The target was a bacterial CoA-binding domain-containing protein: MTSKKLIEEFLSEKNIAVVGVSGNRKKFGYVIYKELKSKGYNVYPVNPNATNVDGEKCYPSLLALSGKVETAILVITPFAAREVVKDAYIAGIKKIWMQQGSESEEAISYCKEVGIDVIHNECVLMFAEPAAFFHRAHRWVWGVVGKLPQ

The starting antibody Fv, with its heavy chain (HC) and light chain (LC) each numbered sequentially, was: VH: EVQLVQSGAEVKKPGESLKISCKGSGYSSTSFFIGWVRQMPGKGLEWMGDIVFNISDTTYSEKFKVQVTISADKSISTAYLQWSSLKASDTAMYYCARDETPSKGDFTDIMIYWGQGTLVTVSS VL: DIVMTQTPLSLSVTPGQPASISCRSSQSLLDDDGDNLLHWYLQKPGQSPQLLIYKASNRYSGVPDRFSGSGSGTDFTLKISRVEAEDVGVYYCSQNIQDPETFGQGTKVEIK

This is the structural model for those sequences.
């Protein structure tokens, strides 16, 4: 169960890496990259097989982003996720979002072991909208009762 | 289930404007492609372009790039194909089609659900 | 533009017999993830196209198992193991690996 607090903390970071972004606009990694950029995030695309995306630098691994980001979204195979989370630890990544279809139990267990917070079984595009994505009445109700979901 | 319902057949004269619609229902997802496909009478299928519905990011075939405008209104789950000045050569059946909502890091923009088509006839 | 070439353009089949349709692309349709971005559609008379096979070999939900797709790179095949009356129509291959997306010319399948 992913807490609302962790999701909010993840999406509060301006600088986000997206692993699995190619120049192919029809891949979901590219869609996530574009949508987050349109929402004002500073998005670092990562793909070992690309040097740029839409004229911007594409990084070969999370290791190349050490010191630039603390959050990453994985849009890759479960097999690849097993190795990418190790790079994330070395690069100082604190929070990882494993997009639906990228989850590996081994990768999730590694993150827990090394202290990286993990979001999984969720689609990042469902939550990337600002608080204005929620109806004003909904936010008002939560503010009055003084509670937010965990 | 996902359904795409297109606006009805049109009979127009050259030089007139036209905007046809493709309304989706049966789902709540907002991140997907809506493509437009032309089929001229007795001919095959031609991809015209698409739009990423949630962010209104459009891509056009060069053949159609200056001929039509693709747009969307996500508040009513509707995509549009629009001409500012029709030509007789625009007489065709026009289909909209969309992908599935991505549930994995899989490829998108596979035309899975198709509208019923809008026949556009342009004649003097 | 990637040119998609189908053969044959017309096919007349005795009911219950197999049919095979070839699709050749002018460039490889194999993407960086190992997927062949080649799809097969059927347009029955008077109907919209419907997806049969996606990514060369994956049968879409509800499509009978008499339909199968194979091939990689530039050469692809759609097979119907036993043609039925409901299989009549025009079959199209398509690619979406790059823009513009393109279709083959179509293969008209009829029952004789």
């Amino acid at each position: 169960m992913t807490s609302k607090k962790l999701i909010e903390e993840f999406l509060s970071e301006k600088n986000i890496a997206v692993v699995g972004v190619s120049g192919n606009r029809k891949k979901f990694g590219y869609v996530i990259y574009k949508e987050l950029k349109s929402k004002g995030y500073n998005v670092y695309p990562v793909n070992p097989n690309a040097t740029n995306v839409d004229g911007e630098k594409c990084y070969p691994s999370l290791l190349a982003l050490s010191g630039k980001v603390e959050t990453a979204i994985l849009v890759i195979t479960p097999f690849a996720a097993r190795e990418v989370v190790k790079d994330a630890y070395i690069a100082g990544i604190k929070k990882i979002w494993m997009q639906q279809g990228s989850e590996s139990e081994e990768a999730i267990s590694y993150c827990k072991e090394v202290g990286i917070d993990v979001i999984h079984n969720e689609c990042v595009l469902m939550f990337a909208e600002p608080a204005a994505f929620f109806h004003r009445a909904h936010r008002w109700v939560w503010g009055v009762v003084g509670k937010l979901p965990q | 289930e996902v359904q795409l319902v297109q606006s009805g057949a049109e009979v127009k004269k050259p030089g007139e404007s036209l905007k046809i619609s493709c309304k989706g229902s049966g789902y709540s997802s907002t991140s997907f492609f809506i493509g437009w496909v032309r089929q001229m009478p007795g001919k095959g299928l031609e991809w015209m372009g698409d739009i990423v519905f949630n962010i209104s990011d459009t891509t056009y075939s060069e053949k159609f790039k200056v001929q039509v405008t693709i747009s969307a209104d996500k508040s009513i789950s509707t995509a549009y194909l629009q001409w500012s000045s029709l030509k007789a050569s625009d007489t065709a059946m026009y289909y909209c089609a969309r992908d599935e909502t991505p549930s994995k890091g899989d490829f998108t923009d596979i035309m899975i659900y198709w509208g019923q088509g809008t026949l556009v006839t342009v004649s003097s | 533009d990637i040119v998609m070439t189908q053969t044959p353009l017309s096919l007349s089949v005795t009911p219950g017999q197999p049919a095979s349709i070839s699709c050749r692309s002018s460039q490889s349709l194999l993407d960086d993830d190992g997927d062949n971005l080649l799809h097969w559609y059927l347009q029955k008379p008077g109907q919209s196209p419907q997806l049969l096979i996606y990514k060369a070999s994956n049968r879409y939900s509800g499509v009978p198992d008499r339909f199968s797709g194979s091939g990689s790179g530039t050469d692809f095949t759609l097979k119907i193991s036993r043609v039925e009356a409901e299989d009549v129509g025009v079959y199209y291959c398509s690619q979406n690996i790059q823009d513009p997306e393109t279709f083959g010319q179509g293969t008209k399948v009829e029952i004789k």

Nothing was measured in a laboratory: the structures were computed, and every effect was judged from the predicted interface.

The first mutant combined HC Thr101Leu + Lys104Phe + Asp109Phe, all in CDR-H3. Thr101 had no steady target contact, Lys104 lay against target Gly101, and Asp109 rested on target Lys26. Predicted affinity increased greatly, and this mutant became the parent. In a shifted pose, HC Phe109 made a backbone hydrogen bond with target Lys26 and packed against Lys26, Phe28 and Val31. HC Phe107 left target Lys27 for Phe28 and Val75, also bonding to the backbone of Phe28. Neither HC Leu101 nor Phe104 made steady contact. An aromatic ring probably suited the nonpolar patch better than aspartate, although no single change could be credited.

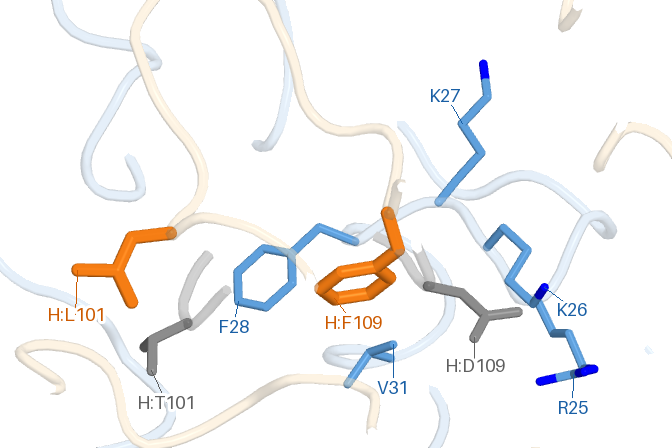
HC Asp109Phe and Thr101Leu near target Arg25, Lys26, Lys27, Phe28 and Val31, with old side chains gray, new ones orange and target residues blue. In every panel, a dashed line is a polar contact in that particular model; only those that persist from model to model count as bonds in the text.

HC Ser103Phe changed a CDR-H3 serine that had no steady contact with the target. The modelled interaction stayed about as strong, and the parent was kept. The phenylalanine found no partner either, suggesting that a ring added little without a surface to rest on.

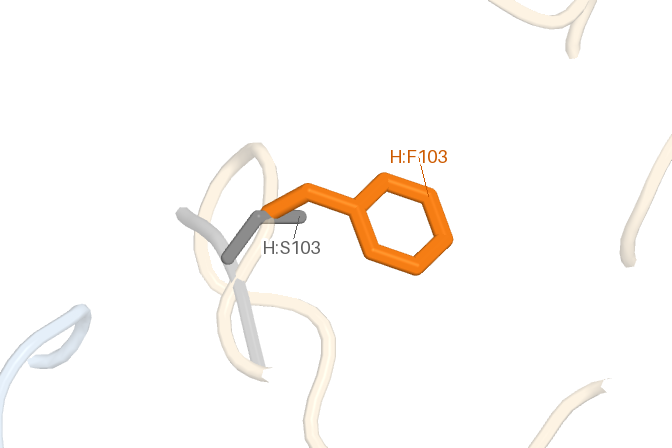
HC Ser103Phe, with no target residue close enough to draw.

In CDR-H2, HC Asp50Gln replaced an aspartate that formed salt bridges with target Arg25 and Lys26. Predicted affinity hardly moved, so the change was set aside. Glutamine hydrogen-bonded to Lys26 and the pose shifted. Among the rearrangements, HC Thr59 lost target Arg25, while HC Phe107 reached target Ser102 and LC Asp33 bonded to target Asn47. Gains and losses may have cancelled.

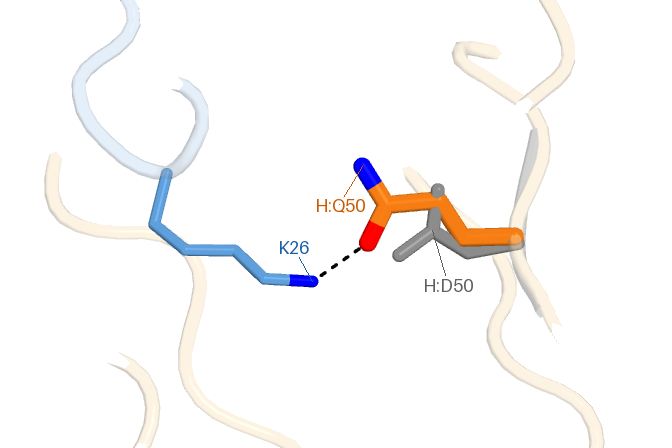
HC Asp50Gln beside target Lys26, with the parent laid onto the new pose.

HC Phe109Tyr added a hydroxyl to the ring lying against target Lys26, Phe28 and Val31. With predicted affinity essentially unchanged, the parent stayed. Tyrosine preserved that packing and the backbone hydrogen bond, so the ring common to both residues seemed to be sufficient.

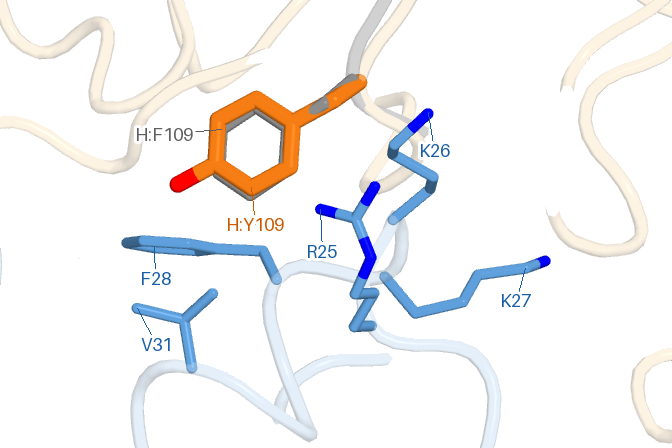
HC Phe109Tyr among target Arg25, Lys26, Lys27, Phe28 and Val31.

The next mutant carried HC Asp50Glu + Ile55Arg + Phe107Tyr. In the parent, Asp50 paired with target Arg25 and Lys26, Ile55 in CDR-H2 touched target Glu35, and Phe107 sat against target Phe28, Val75 and Gly101. The modelled interaction got weaker, and the changes were dropped. HC Glu50 kept the salt bridges and HC Arg55 added one to Glu35, but the pose shifted and HC Tyr107 retained only its backbone bond to Phe28. The hydroxyl may have fitted poorly in that largely nonpolar site, though the other changes could also have contributed.

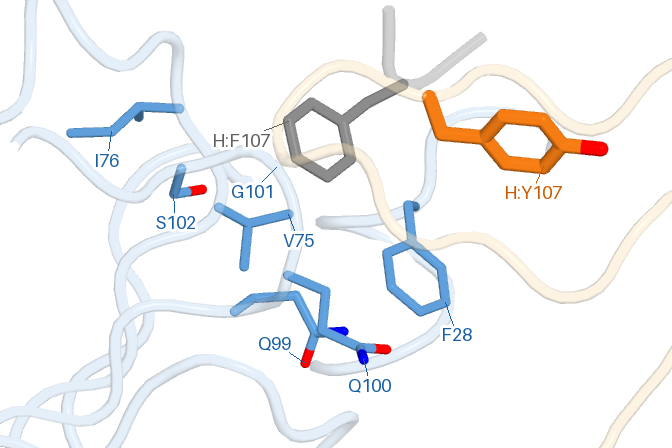
HC Phe107Tyr with target Phe28, Val75, Ile76 and Gln99 through Ser102.

LC Asp31Asn neutralized a CDR-L1 residue that formed a salt bridge with target Lys27. Predicted affinity decreased, so the aspartate was retained. Asparagine only grazed the lysine, and the bridge from LC Asp35 to Lys27 disappeared too. Because aspartate and asparagine are nearly the same size, the missing charge was the likely cause.

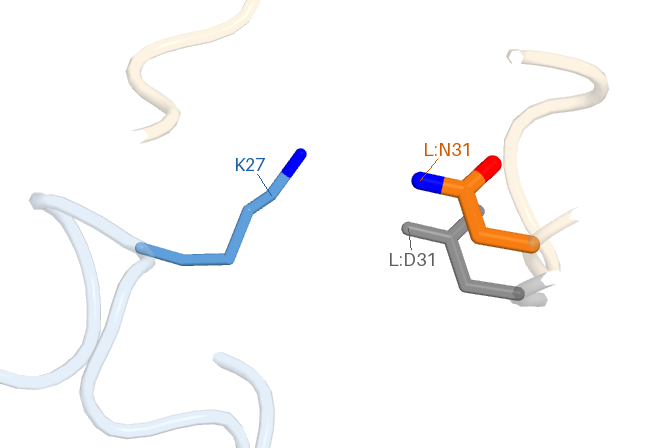
LC Asp31Asn next to target Lys27.

Back in CDR-H3, HC Phe104Pro replaced a residue with no lasting target contact. The modelled interaction became much stronger, making this mutant the parent. Proline made no steady contact itself, but the pose shifted: HC Asp99 formed a salt bridge with target Lys26, HC Thr108 hydrogen-bonded to target Lys27, and HC Phe33 met target Val31. Proline restricts the backbone, and it may have favored a loop shape that placed other residues better.

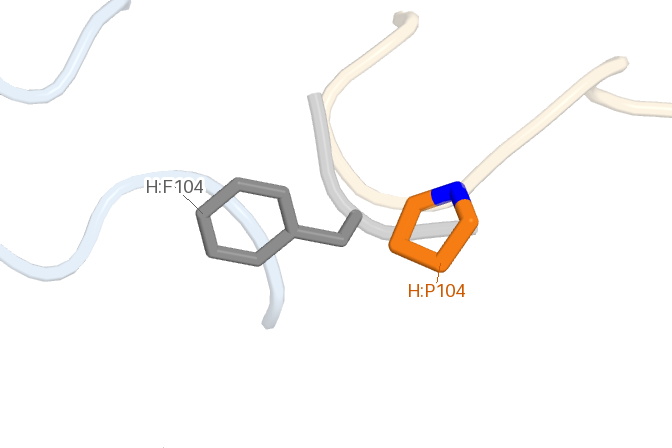
HC Phe104Pro, with the previous binder laid onto the new pose and no target residue near enough to draw.

HC Asp50Ser put a small, neutral side chain in place of the acid bridging target Arg25 and Lys26. Predicted affinity held steady, and the parent remained. Serine made a hydrogen bond to Arg25 instead. The charge may have been dispensable because other binder acids served the same basic residues.

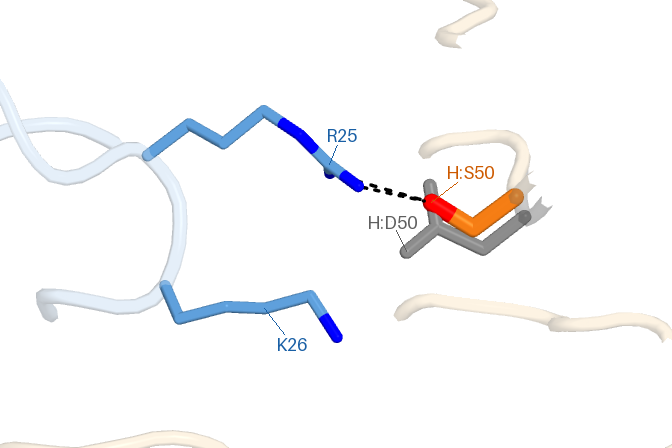
HC Asp50Ser beside target Arg25 and Lys26.

HC Phe107Gly removed a ring that by then nestled among target Phe28, Val75, Ile76, Gly101 and Ser102. Predicted affinity decreased sharply, and the mutant was discarded. The backbone bond to Phe28 survived, but the packing vanished. As the pose shifted, HC Phe33 lost target Arg25 and Val31, and HC Asp99 lost target Lys26. The ring appeared to be an anchor that also held distant contacts in place.

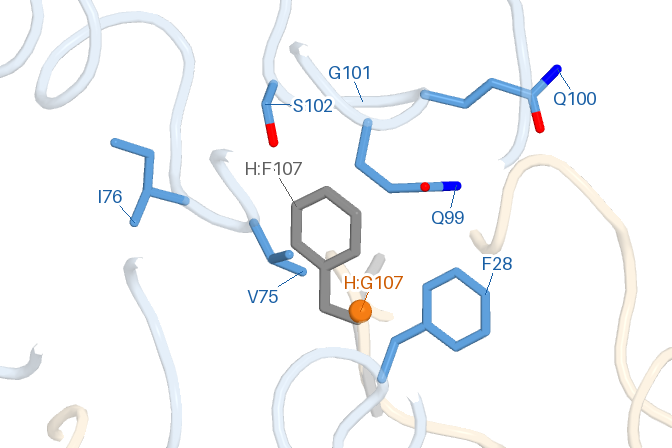
HC Phe107Gly facing target Phe28, Val75, Ile76 and Gln99 through Ser102.

LC Asp33Glu lengthened another CDR-L1 acid paired with target Lys27. The modelled interaction was about as strong as before, and the change was not adopted. Glutamate kept the salt bridge, probably because the flexible lysine could accommodate the extra length.

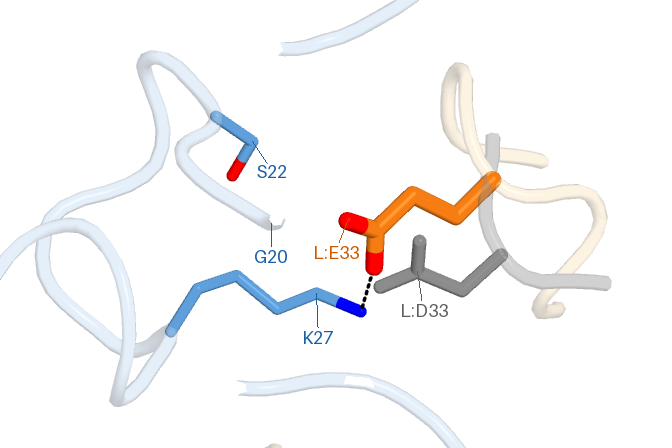
LC Asp33Glu near target Gly20, Ser22 and Lys27.

In CDR-H1, HC Ser29Phe enlarged a residue with no steady partner on the target. This made no real difference to predicted affinity, and the parent was kept. The ring did reach target Met126, His138 and Trp142, while LC Asp99 stopped packing against target Arg25. The contacts did not clearly explain why the added packing brought no gain.

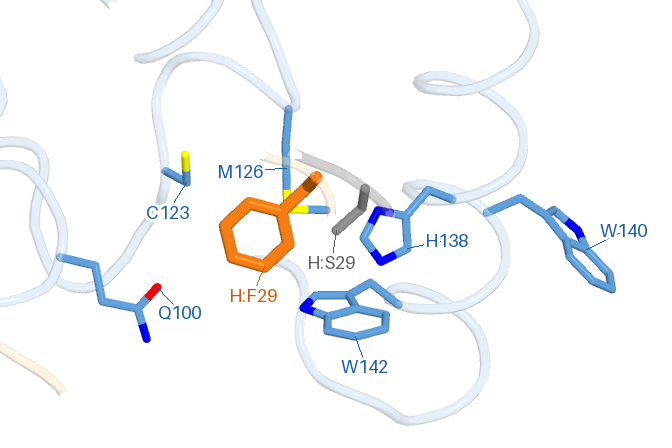
HC Ser29Phe with target Gln100, Cys123, Met126, His138, Trp140 and Trp142.

HC Ser29Thr added just a methyl group to the same unengaged serine. Predicted affinity again stayed level, so serine remained. Threonine touched target Met126. Taken together, the two mutants suggested that contact with this patch contributed little.

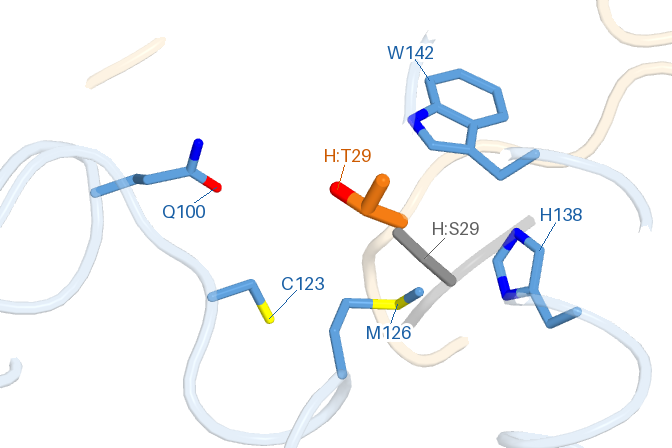
HC Ser29Thr near target Gln100, Cys123, Met126, His138 and Trp142, with the parent laid onto the new pose.

HC Ser31Thr + Phe33Asn + Ile55Leu spanned CDR-H1 and CDR-H2. Ser31 had hydrogen-bonded to target Glu35, Phe33 had lain against target Arg25, Lys26 and Val31, and Ile55 had touched Glu35. The modelled interaction was little altered, and the parent stood. HC Thr31 kept the hydrogen bond and added packing against Val31 and Glu35, HC Leu55 still met Glu35, and HC Asn33 merely brushed Arg25 and Lys26. The threonine may have offset the lost ring, but this mutant could not separate their effects.

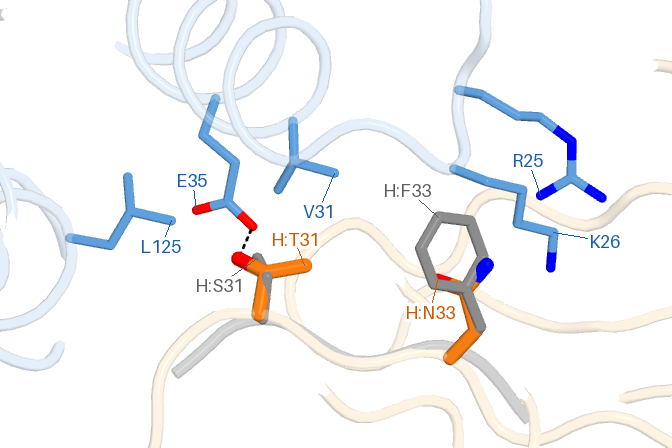
HC Phe33Asn and Ser31Thr with target Arg25, Lys26, Val31, Glu35 and Leu125.

HC Ser31Gly took away the hydroxyl that bonded to target Glu35. Predicted affinity was much the same, and the change was not carried forward. The pose shifted and glycine made no steady contact. The hydrogen bond was probably worth little, as is common when water can take a partner's place.

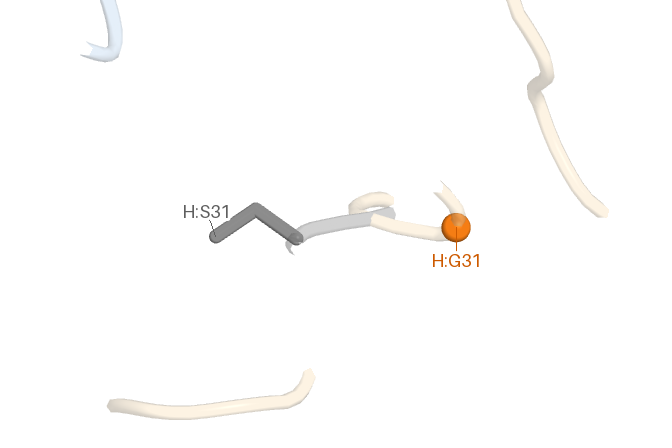
HC Ser31Gly, with the parent laid onto the new pose and no target residue close enough to show.

HC Asp50Gln was then tried in the parent containing HC Pro104, where the aspartate still bridged target Arg25 and Lys26. Once more the modelled interaction neither strengthened nor weakened appreciably, and the aspartate stayed. Glutamine hydrogen-bonded to Lys26, supporting the inference that a neutral polar residue sufficed here.

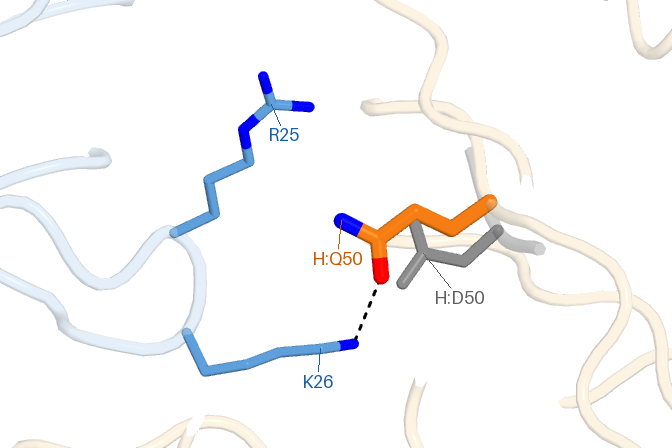
HC Asp50Gln beside target Arg25 and Lys26.

Another mutant joined HC Ser31Gly + HC Phe107Gly + LC Asn96Thr. The serine had bonded to target Glu35, the phenylalanine had occupied the site around target Phe28, Val75 and Ile76, and the CDR-L3 asparagine had made a backbone hydrogen bond to target Asn24. The modelled interaction got far weaker, and none of the changes was kept. HC Gly31 made no steady contact, HC Gly107 held only its backbone bond, and LC Thr96 scarcely reached target Asn24 and Lys26. In the shifted pose, HC Asp99 and Thr108 lost their bonds to target Lys26 and Lys27, respectively. Given the single glycine mutants, losing the ring was probably the main cause, while the effect of the LC change remained unknown.

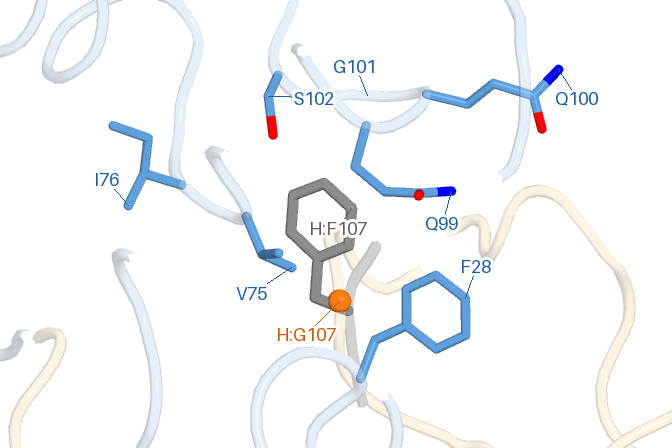
HC Phe107Gly in the combined mutant, with target Phe28, Val75, Ile76 and Gln99 through Ser102.

HC Val52Leu extended a CDR-H2 residue that only skimmed target Glu35. Predicted affinity increased, and this mutant became the parent. Leucine packed against target Val31, HC Ile55 gained target Lys34 and Ser38, and HC Asp57 formed a salt bridge with Lys34. HC Phe33 and LC Asp99 gave up their packing against target Arg25. The longer side chain probably reached nonpolar surface that valine could not, helping the loop settle along the target helix.

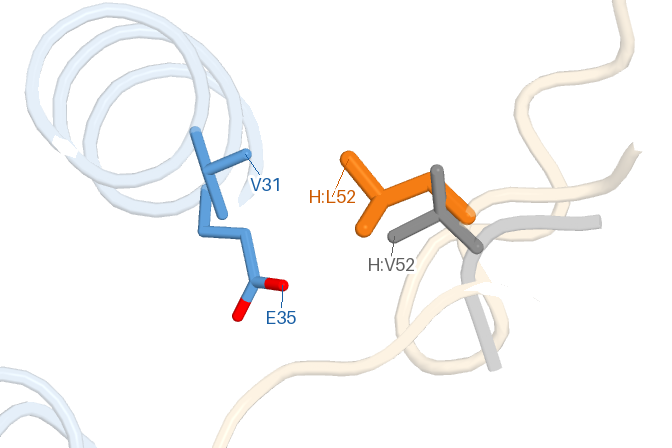
HC Val52Leu beside target Val31 and Glu35.

The best design overall carried HC Val52Leu + Thr101Leu + Lys104Pro + Asp109Phe relative to the start. Its predicted affinity was far higher, and its interface was modelled with confidence. Its sequence was: VH: EVQLVQSGAEVKKPGESLKISCKGSGYSSTSFFIGWVRQMPGKGLEWMGDILFNISDTTYSEKFKVQVTISADKSISTAYLQWSSLKASDTAMYYCARDELPSPGDFTFIMIYWGQGTLVTVSS VL: DIVMTQTPLSLSVTPGQPASISCRSSQSLLDDDGDNLLHWYLQKPGQSPQLLIYKASNRYSGVPDRFSGSGSGTDFTLKISRVEAEDVGVYYCSQNIQDPETFGQGTKVEIK

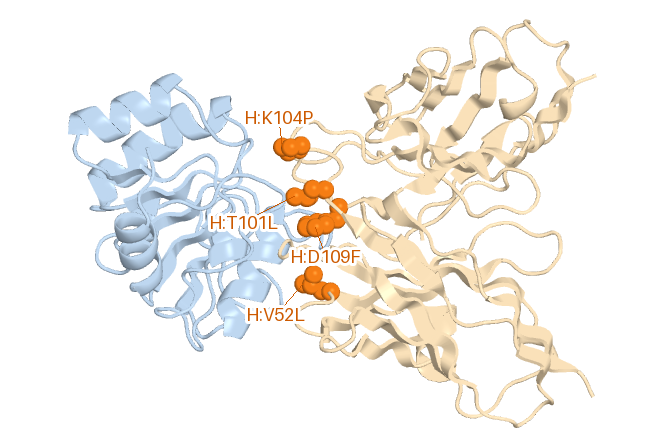
The whole final complex, with the target pale blue, the binder pale orange and the side chains that differ from the start as orange spheres.

Against this target, the predictions favored nonpolar packing around target Phe28 and Val31, bordered by acids facing target Arg25, Lys26 and Lys27. The clearest anchor was phenylalanine at HC 107, against target Phe28, Val75 and Ile76. Phenylalanine or tyrosine served at HC 109, and both positions also bonded to the target's backbone. Leucine at HC 52 extended the packing over target Val31. Leucine at HC 101 touched target Phe28 in the best design, though it was never tested alone. Proline was strongly favored at HC 104, apparently for its effect on loop shape.

Among the charges, the predictions favored aspartate at LC 31, which surrounded target Lys27 together with LC Asp35 and either acid at LC 33. In the best design, HC Asp99 and LC Glu101 also paired with target Lys26, LC Asp99 with target Arg25, and HC Asp57 with target Lys34, although these acids were not varied. HC 50 tolerated neutral polar residues, HC 31 could lose its hydrogen bond, and extra bulk at HC 29 or 103 brought no predicted benefit. The changes to avoid, as modelled, were removing the ring at HC 107, neutralizing LC Asp31 and, less certainly, giving the HC 107 ring a hydroxyl.